# Design review: a nanobody against ribosomal protein L29

The target is 50S ribosomal protein L29 from Yersiniaceae.

Target sequence: MDIKYELVSMGNGVESLLLGNKATGFRIKHNRLMNRFEVSGAGKLKFVRRRAQANKAVVSLFERAVRAKK

Starting nanobody, numbered sequentially along the chain: EVQLVESGGGLVQPGGSLRLSCAASGRTSSTVLMAWYRQAPGKGRELVAGIYWDGDTDYADSVKGRFTISRDNAKNTLYLQMNSLRPEDTAVYYCVADALRSSSSSSTRGRLPKYWGQGTLVTVSS

Folding the sequences together gives this model.
Amino acid sequence: MDIKYELVSMGNGVESLLLGNKATGFRIKHNRLMNRFEVSGAGKLKFVRRRAQANKAVVSLFERAVRAKK
Amino acid sequence: EVQLVESGGGLVQPGGSLRLSCAASGRTSSTVLMAWYRQAPGKGRELVAGIYWDGDTDYADSVKGRFTISRDNAKNTLYLQMNSLRPEDTAVYYCVADALRSSSSSSTRGRLPKYWGQGTLVTVSS
């Protein structure tokens, strides 16, 4: 068993962020028509142009949401 | 930014119990995951138990039913209660945490917790 972040495809350009086997509720949608990544979760939505930015943002948004509930 | 200090290791007979503690200090507001890892002599590190941001827990199959992870948020302390200890549990046990600041430049794949303690030795001798 190993606990790490993973992005798992849900189809239709959507990837769900997991930590270990646990879903965080955050995801990335690759909108190919608009040429952007749409990062969402906990009522937040952020647009970025590059995959690397999306990968960082989805983790950052999730961790900020966890911190805000404390 | 985050410092982790383990304690509670020692020598114990098979079937015995130990409770490990991990005092966390510094910026501890990012608590998405805390965990215990262990490394036996001549072997790689392995996850023992983890506790998630919402309090859910996971355990390695080899310790299920014998070990319990818990956290006291008021004391910023992570615990591992180890019961029914076996010689194969002999290892250095490490407390680990994943902090918010470590995620800004990291890949979301293949990354393990950024902050590690120095370890505490548990010896189970028959």

All structures here are computed models, and the binding effects are predicted from them, not measured.

## The CDR edges and the salt bridge to target K22

The first mutant is D58F/T108V, and its predicted binding is on par with that of the starting design. Binder position 58 trades packing against target M1 for target I3, while position 108 leaves target V59 and only grazes target K56. Binder Y52 gives up target I3 for a hydrogen bond to the backbone of target L19. These exchanges may cancel out. The starting design remains the template, the best design so far, on which each mutant is built.

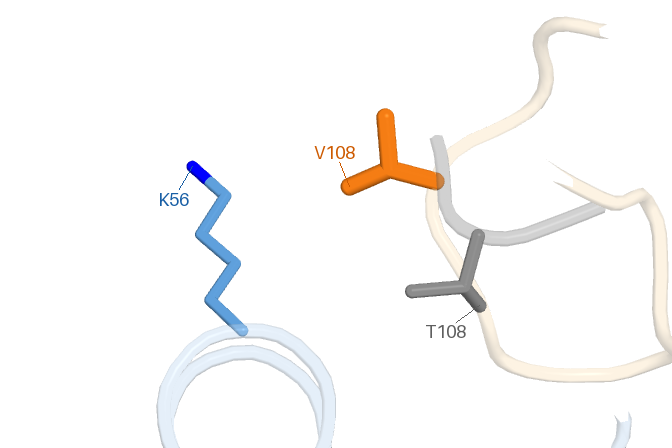
T108V near target K56, with the old binder laid onto the new pose, the old side chain gray, the new one orange and target residues blue. These views use one predicted model apiece and draw its polar contacts as dashes; only those that persist from model to model count as bonds in the text.

The T31I/S105A mutant's predicted engagement with the target fades. Binder T31 only brushes target V66 and K70, as binder S105 does target K56. The mutant cannot be placed reliably, and such light contacts do not explain why.

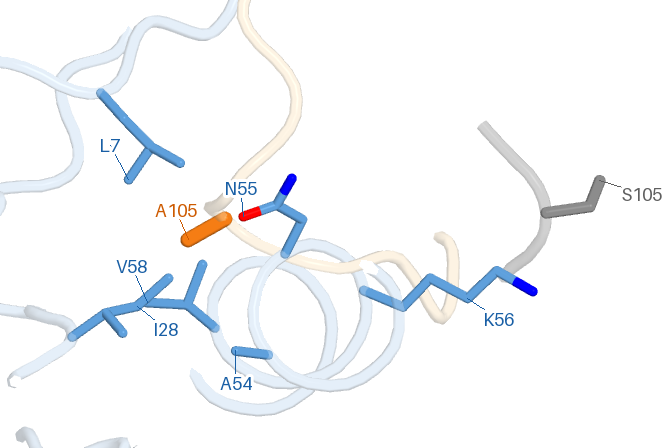
S105A laid onto the template's pose, near target L7, A54, N55, K56 and V58.

D56N/R111Y is worth a look, because it greatly impairs predicted binding. In the template, binder D56 forms a salt bridge with target K22, and binder R111 skims target I3 and K4. No dependable pose emerges, so the lost charge pair is a plausible cause that cannot be separated from the new tyrosine's effect.

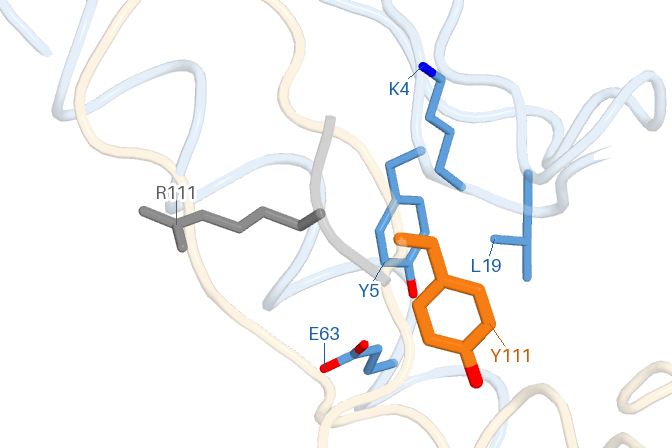
R111Y laid onto the template's pose, near target K4, Y5, L19 and E63.

For L100K/T108S, the direction of predicted binding is sharply downward. Binder L100 and T108 rest against E63 and V59 on the target helix. Lysine adds charge and serine removes a methyl group, so either might spoil that packing, but the mutant's placement is too uncertain to tell.

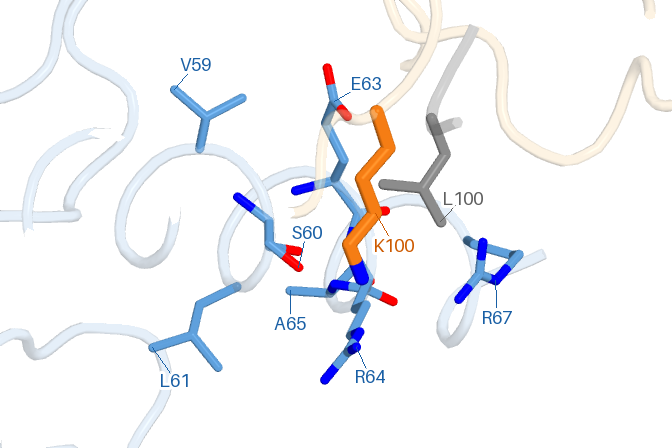
L100K laid onto the template's pose, beside target helix residues including V59, E63 and R67.

## The hydrophobic patch at target I3, Y5 and L19

Next is L33I/D58F, whose predicted binding is far stronger than the template's. Binder I33 keeps the leucine's contact with target I3 and also reaches target L19, while binder F58 lies against target M1, as the aspartate did. Binder Y37 picks up target I3, and binder R101 picks up target V59. Binder Y52 again swaps target I3 for the backbone of target L19, and binder D56 stops packing against target K22.

Isoleucine's branching may fit this nonpolar patch better, and phenylalanine is a natural partner for methionine. Since D58F brought no gain alongside T108V, L33I is the likelier contributor, though neither is tested alone. This mutant becomes the template.

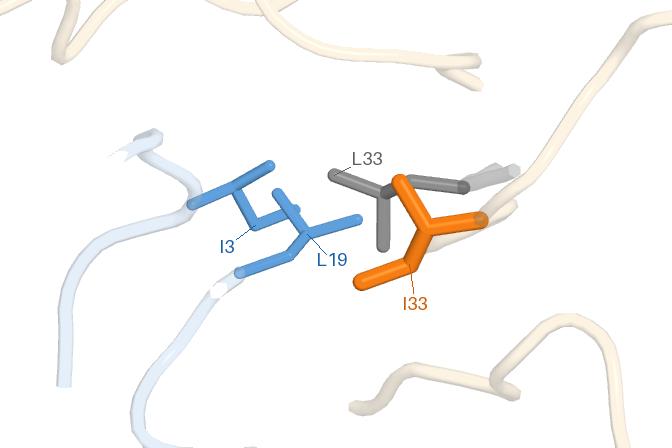
L33I with target I3 and L19.

The L112I/P113A mutant's modelled engagement with the target intensifies. Where binder L112 only grazed target I3, I112 settles against target Y5 and L19. Position 113 has no persistent contact before or after, though removing proline may let the loop adjust.

The pose shifts: binder D98 meets target I3, binder L100 gains packing against target E63, and binder Y37 exchanges target I3 for a hydrogen bond to the backbone of target M1. Binder V32 loses target E63, and binder I33 loses target L19. Better nonpolar cover of the target's strands may explain the gain. Both substitutions enter the template.

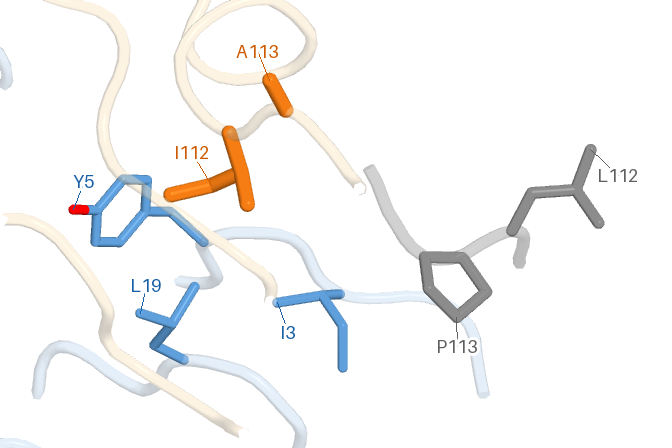
L112I/P113A with target I3, Y5 and L19, the old binder laid onto the new pose.

## The target helix and the surface under binder W53

L100Y/T108R merits attention because it severely impairs computed binding. Binder L100 now lies along target E63, V66 and R67, while binder T108 lightly touches target Y5 and V59. The mutant has no trustworthy pose. Its larger side chains may crowd the helix, and arginine adds positive charge near an already basic surface.

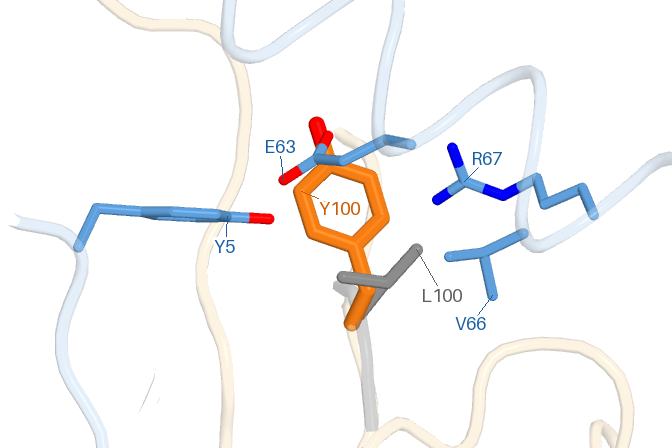
L100Y laid onto the template's pose, near target Y5, E63, V66 and R67.

With W53K/T108F, predicted binding heads steeply downward. Binder W53 spans target L19, K22, T24 and F62. In a shifted pose, the lysine instead lies against target V66 and hydrogen-bonds to its backbone. Binder F108 gains packing with target Y5, L7, N55 and V59, yet the mutant still falls behind. The likeliest reading is that a thin, charged side chain cannot replace the broad indole ring.

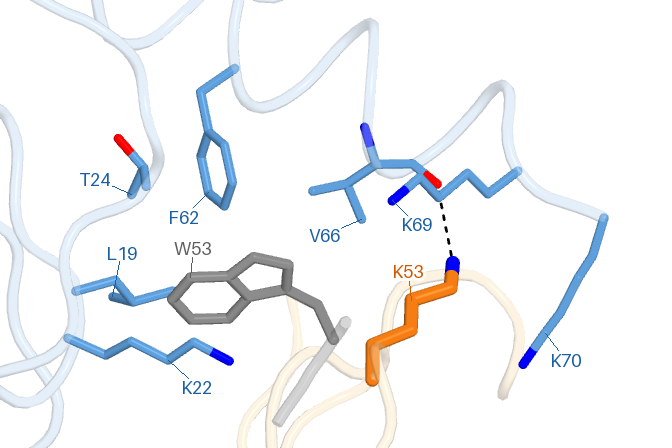
W53K with target L19, K22, T24, F62 and V66.

## CDR3 and its neighbors around target Y5 and E63

The R111K/K114V mutant is assessed next, and its predicted binding is far weaker than the template's. Binder R111 rests on target Y5 and V59 and forms a salt bridge with target E63, while binder K114 only skims target M1 and I3. Lysine preserves the charge at 111, and valine removes it at 114. Without a reliable pose, the contacts leave the loss unexplained.

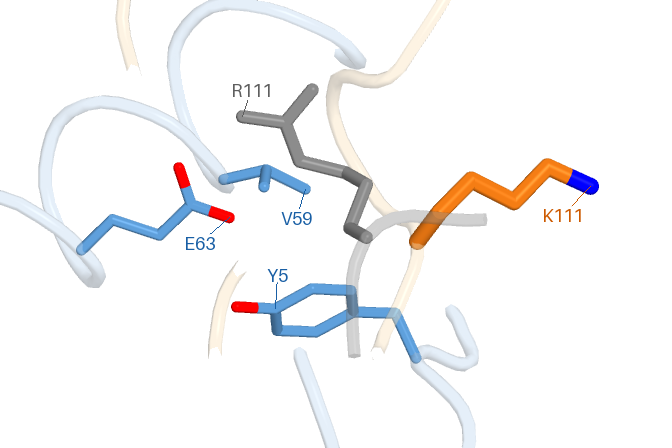
R111K with target Y5, V59 and E63.

The D98F/I112N mutant's engagement is expected to fade markedly. Binder F98 still packs against target I3, but binder N112 keeps only a faint touch on target Y5, L19 and E63. Binder R111 loses its packing with target Y5 and V59, and binder Y37 its hydrogen bond to target M1. A polar amide probably suits the patch under 112 poorly, although the change at 98 may share the cost.

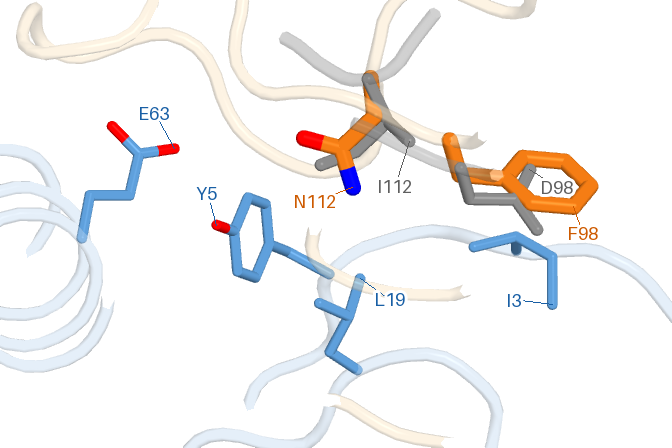
D98F/I112N with target I3, Y5, L19 and E63.

D54Y/R111S deserves a look, as it greatly impairs modelled binding. It removes the charges that pair binder D54 with target K22 and binder R111 with target E63, and no convincing pose results. Replacing a carboxylate with a bulky ring beside target K22 could be responsible, but that substitution is not isolated.

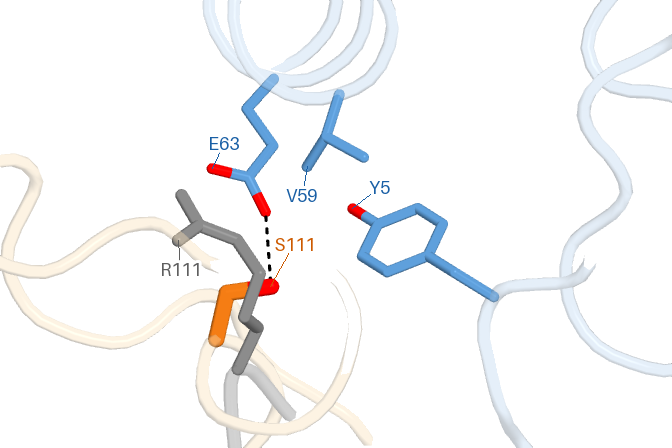
R111S with target Y5, V59 and E63.

For S29N/R111I, predicted binding moves in neither direction. Binder position 29 goes from brushing target V66 and R67 to packing against target K70. Binder I111 loses the arginine's packing and salt bridge, and scarcely reaches target E63. Either the asparagine compensates, or the arginine matters less than its contacts suggest. The template stays.

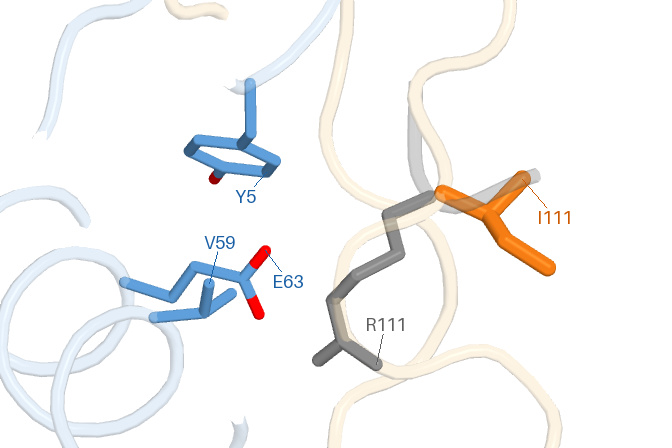
R111I with target Y5, V59 and E63.

In the T108S/A113Y mutant, computed binding is about level with the template's. Binder position 108 loses its light touch on target Y5 and V59, and neither new side chain holds a steady contact. Binder R109 now packs against target K56 and S60, which brings like charges together. Binder R111 loses its packing and salt bridge, again suggesting that these are replaceable. Neither substitution is kept.

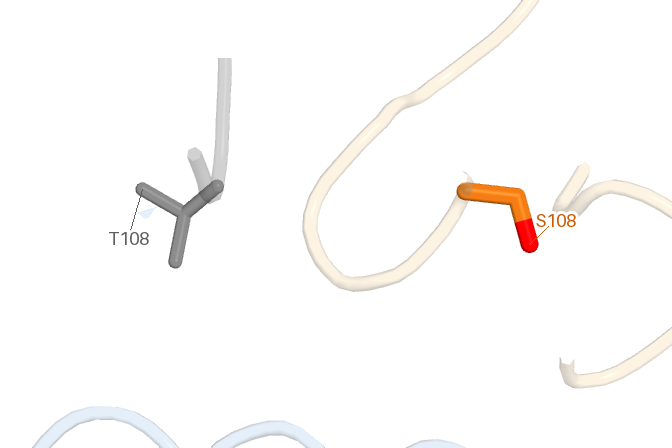
T108S, with the old binder laid onto the new pose and no target residue close enough to draw.

## The target's N-terminal region and the rim at target R67

The D98R/T108S mutant's predicted engagement weakens. Binder R98 still lies against target I3, binder S108 has no lasting contact, and binder Y37 loses its hydrogen bond to target M1. T108S was tolerated alongside A113Y, which points toward the charge reversal at 98. The same hydrogen bond disappeared in D98F/I112N, so the small aspartate may help preserve that arrangement.

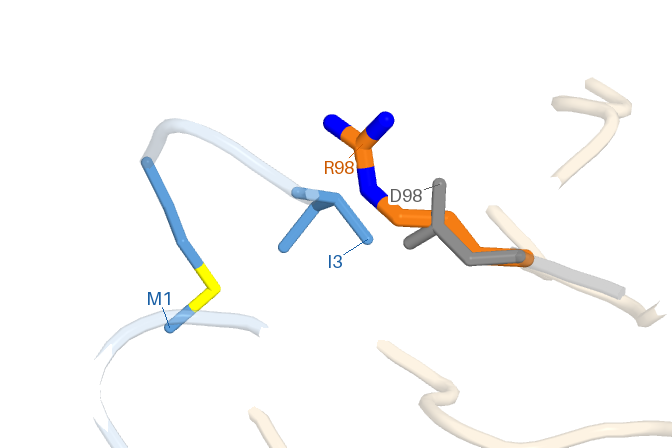
D98R with target M1 and I3.

S29D/R101T is of interest because it leaves predicted binding about where it was. Binder D29 grazes target V66 and R67 just as the serine did. Binder position 101 hydrogen-bonds to target R67 through its own backbone, which probably explains why threonine serves as well as arginine. The template is unchanged.

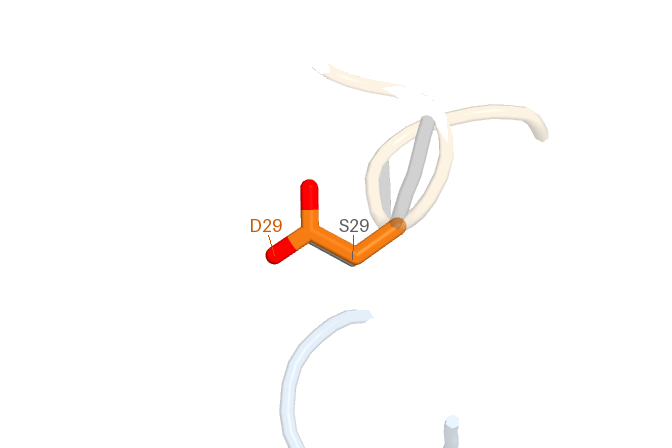
S29D, with no target residue near enough to draw.

For R111N/I112Y, the predicted direction of binding is strongly downward. Binder N111 lets go of target Y5, V59 and E63. Binder Y112 keeps the packing against target Y5 and L19, adds target I3 and hydrogen-bonds to target Y5. These contacts do not readily explain so large a loss. Since R111I was tolerated alongside S29N, tyrosine may be too bulky at 112, although asparagine at 111 could also contribute.

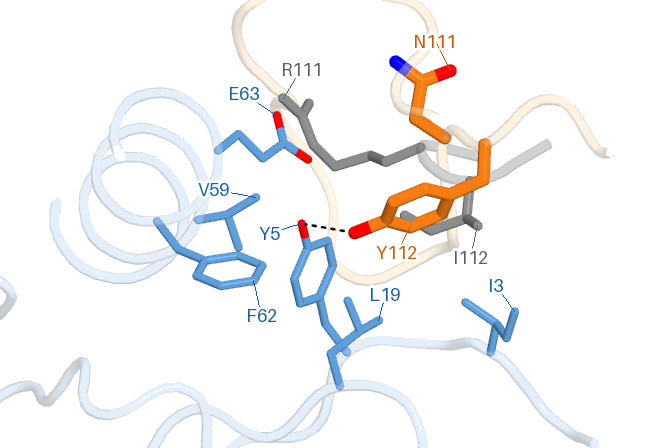
R111N/I112Y with target I3, Y5, L19, V59, F62 and E63.

## The whole interface

The best design is L33I/D58F/L112I/P113A. It is predicted to bind far better than the starting nanobody, and its interface is modelled with moderate confidence.

Final sequence: EVQLVESGGGLVQPGGSLRLSCAASGRTSSTVIMAWYRQAPGKGRELVAGIYWDGDTFYADSVKGRFTISRDNAKNTLYLQMNSLRPEDTAVYYCVADALRSSSSSSTRGRIAKYWGQGTLVTVSS

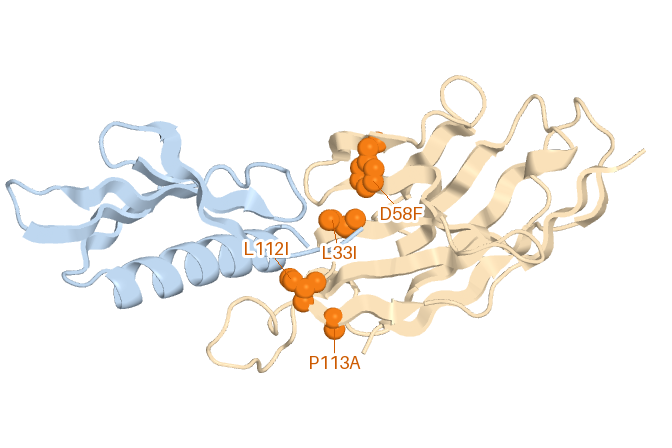
The final complex, with the target pale blue, the binder pale orange and the side chains that differ from the start as orange spheres.

The predictions favor a binder that covers target I3, Y5 and L19 with branched, nonpolar side chains: valine at 32 and isoleucine at 33 and 112, accompanied by phenylalanine at 58 and alanine at 113. They also favor keeping tryptophan at 53 over target L19 and F62, aspartates at 54 and 56 beside target K22, aspartate at 98, and leucine at 100 along the target helix. Because substitutions come in pairs, each preference is an inference.

Binder positions 29, 101 and 113 appear more forgiving, as do small side chains at 108. Arginine is the safer choice at 111, although its salt bridge seems replaceable. The predictions argue against neutralizing the acids near target K22, placing lysine at 53 or 100, enlarging 98 or 100, or putting a polar or bulky aromatic side chain at 112.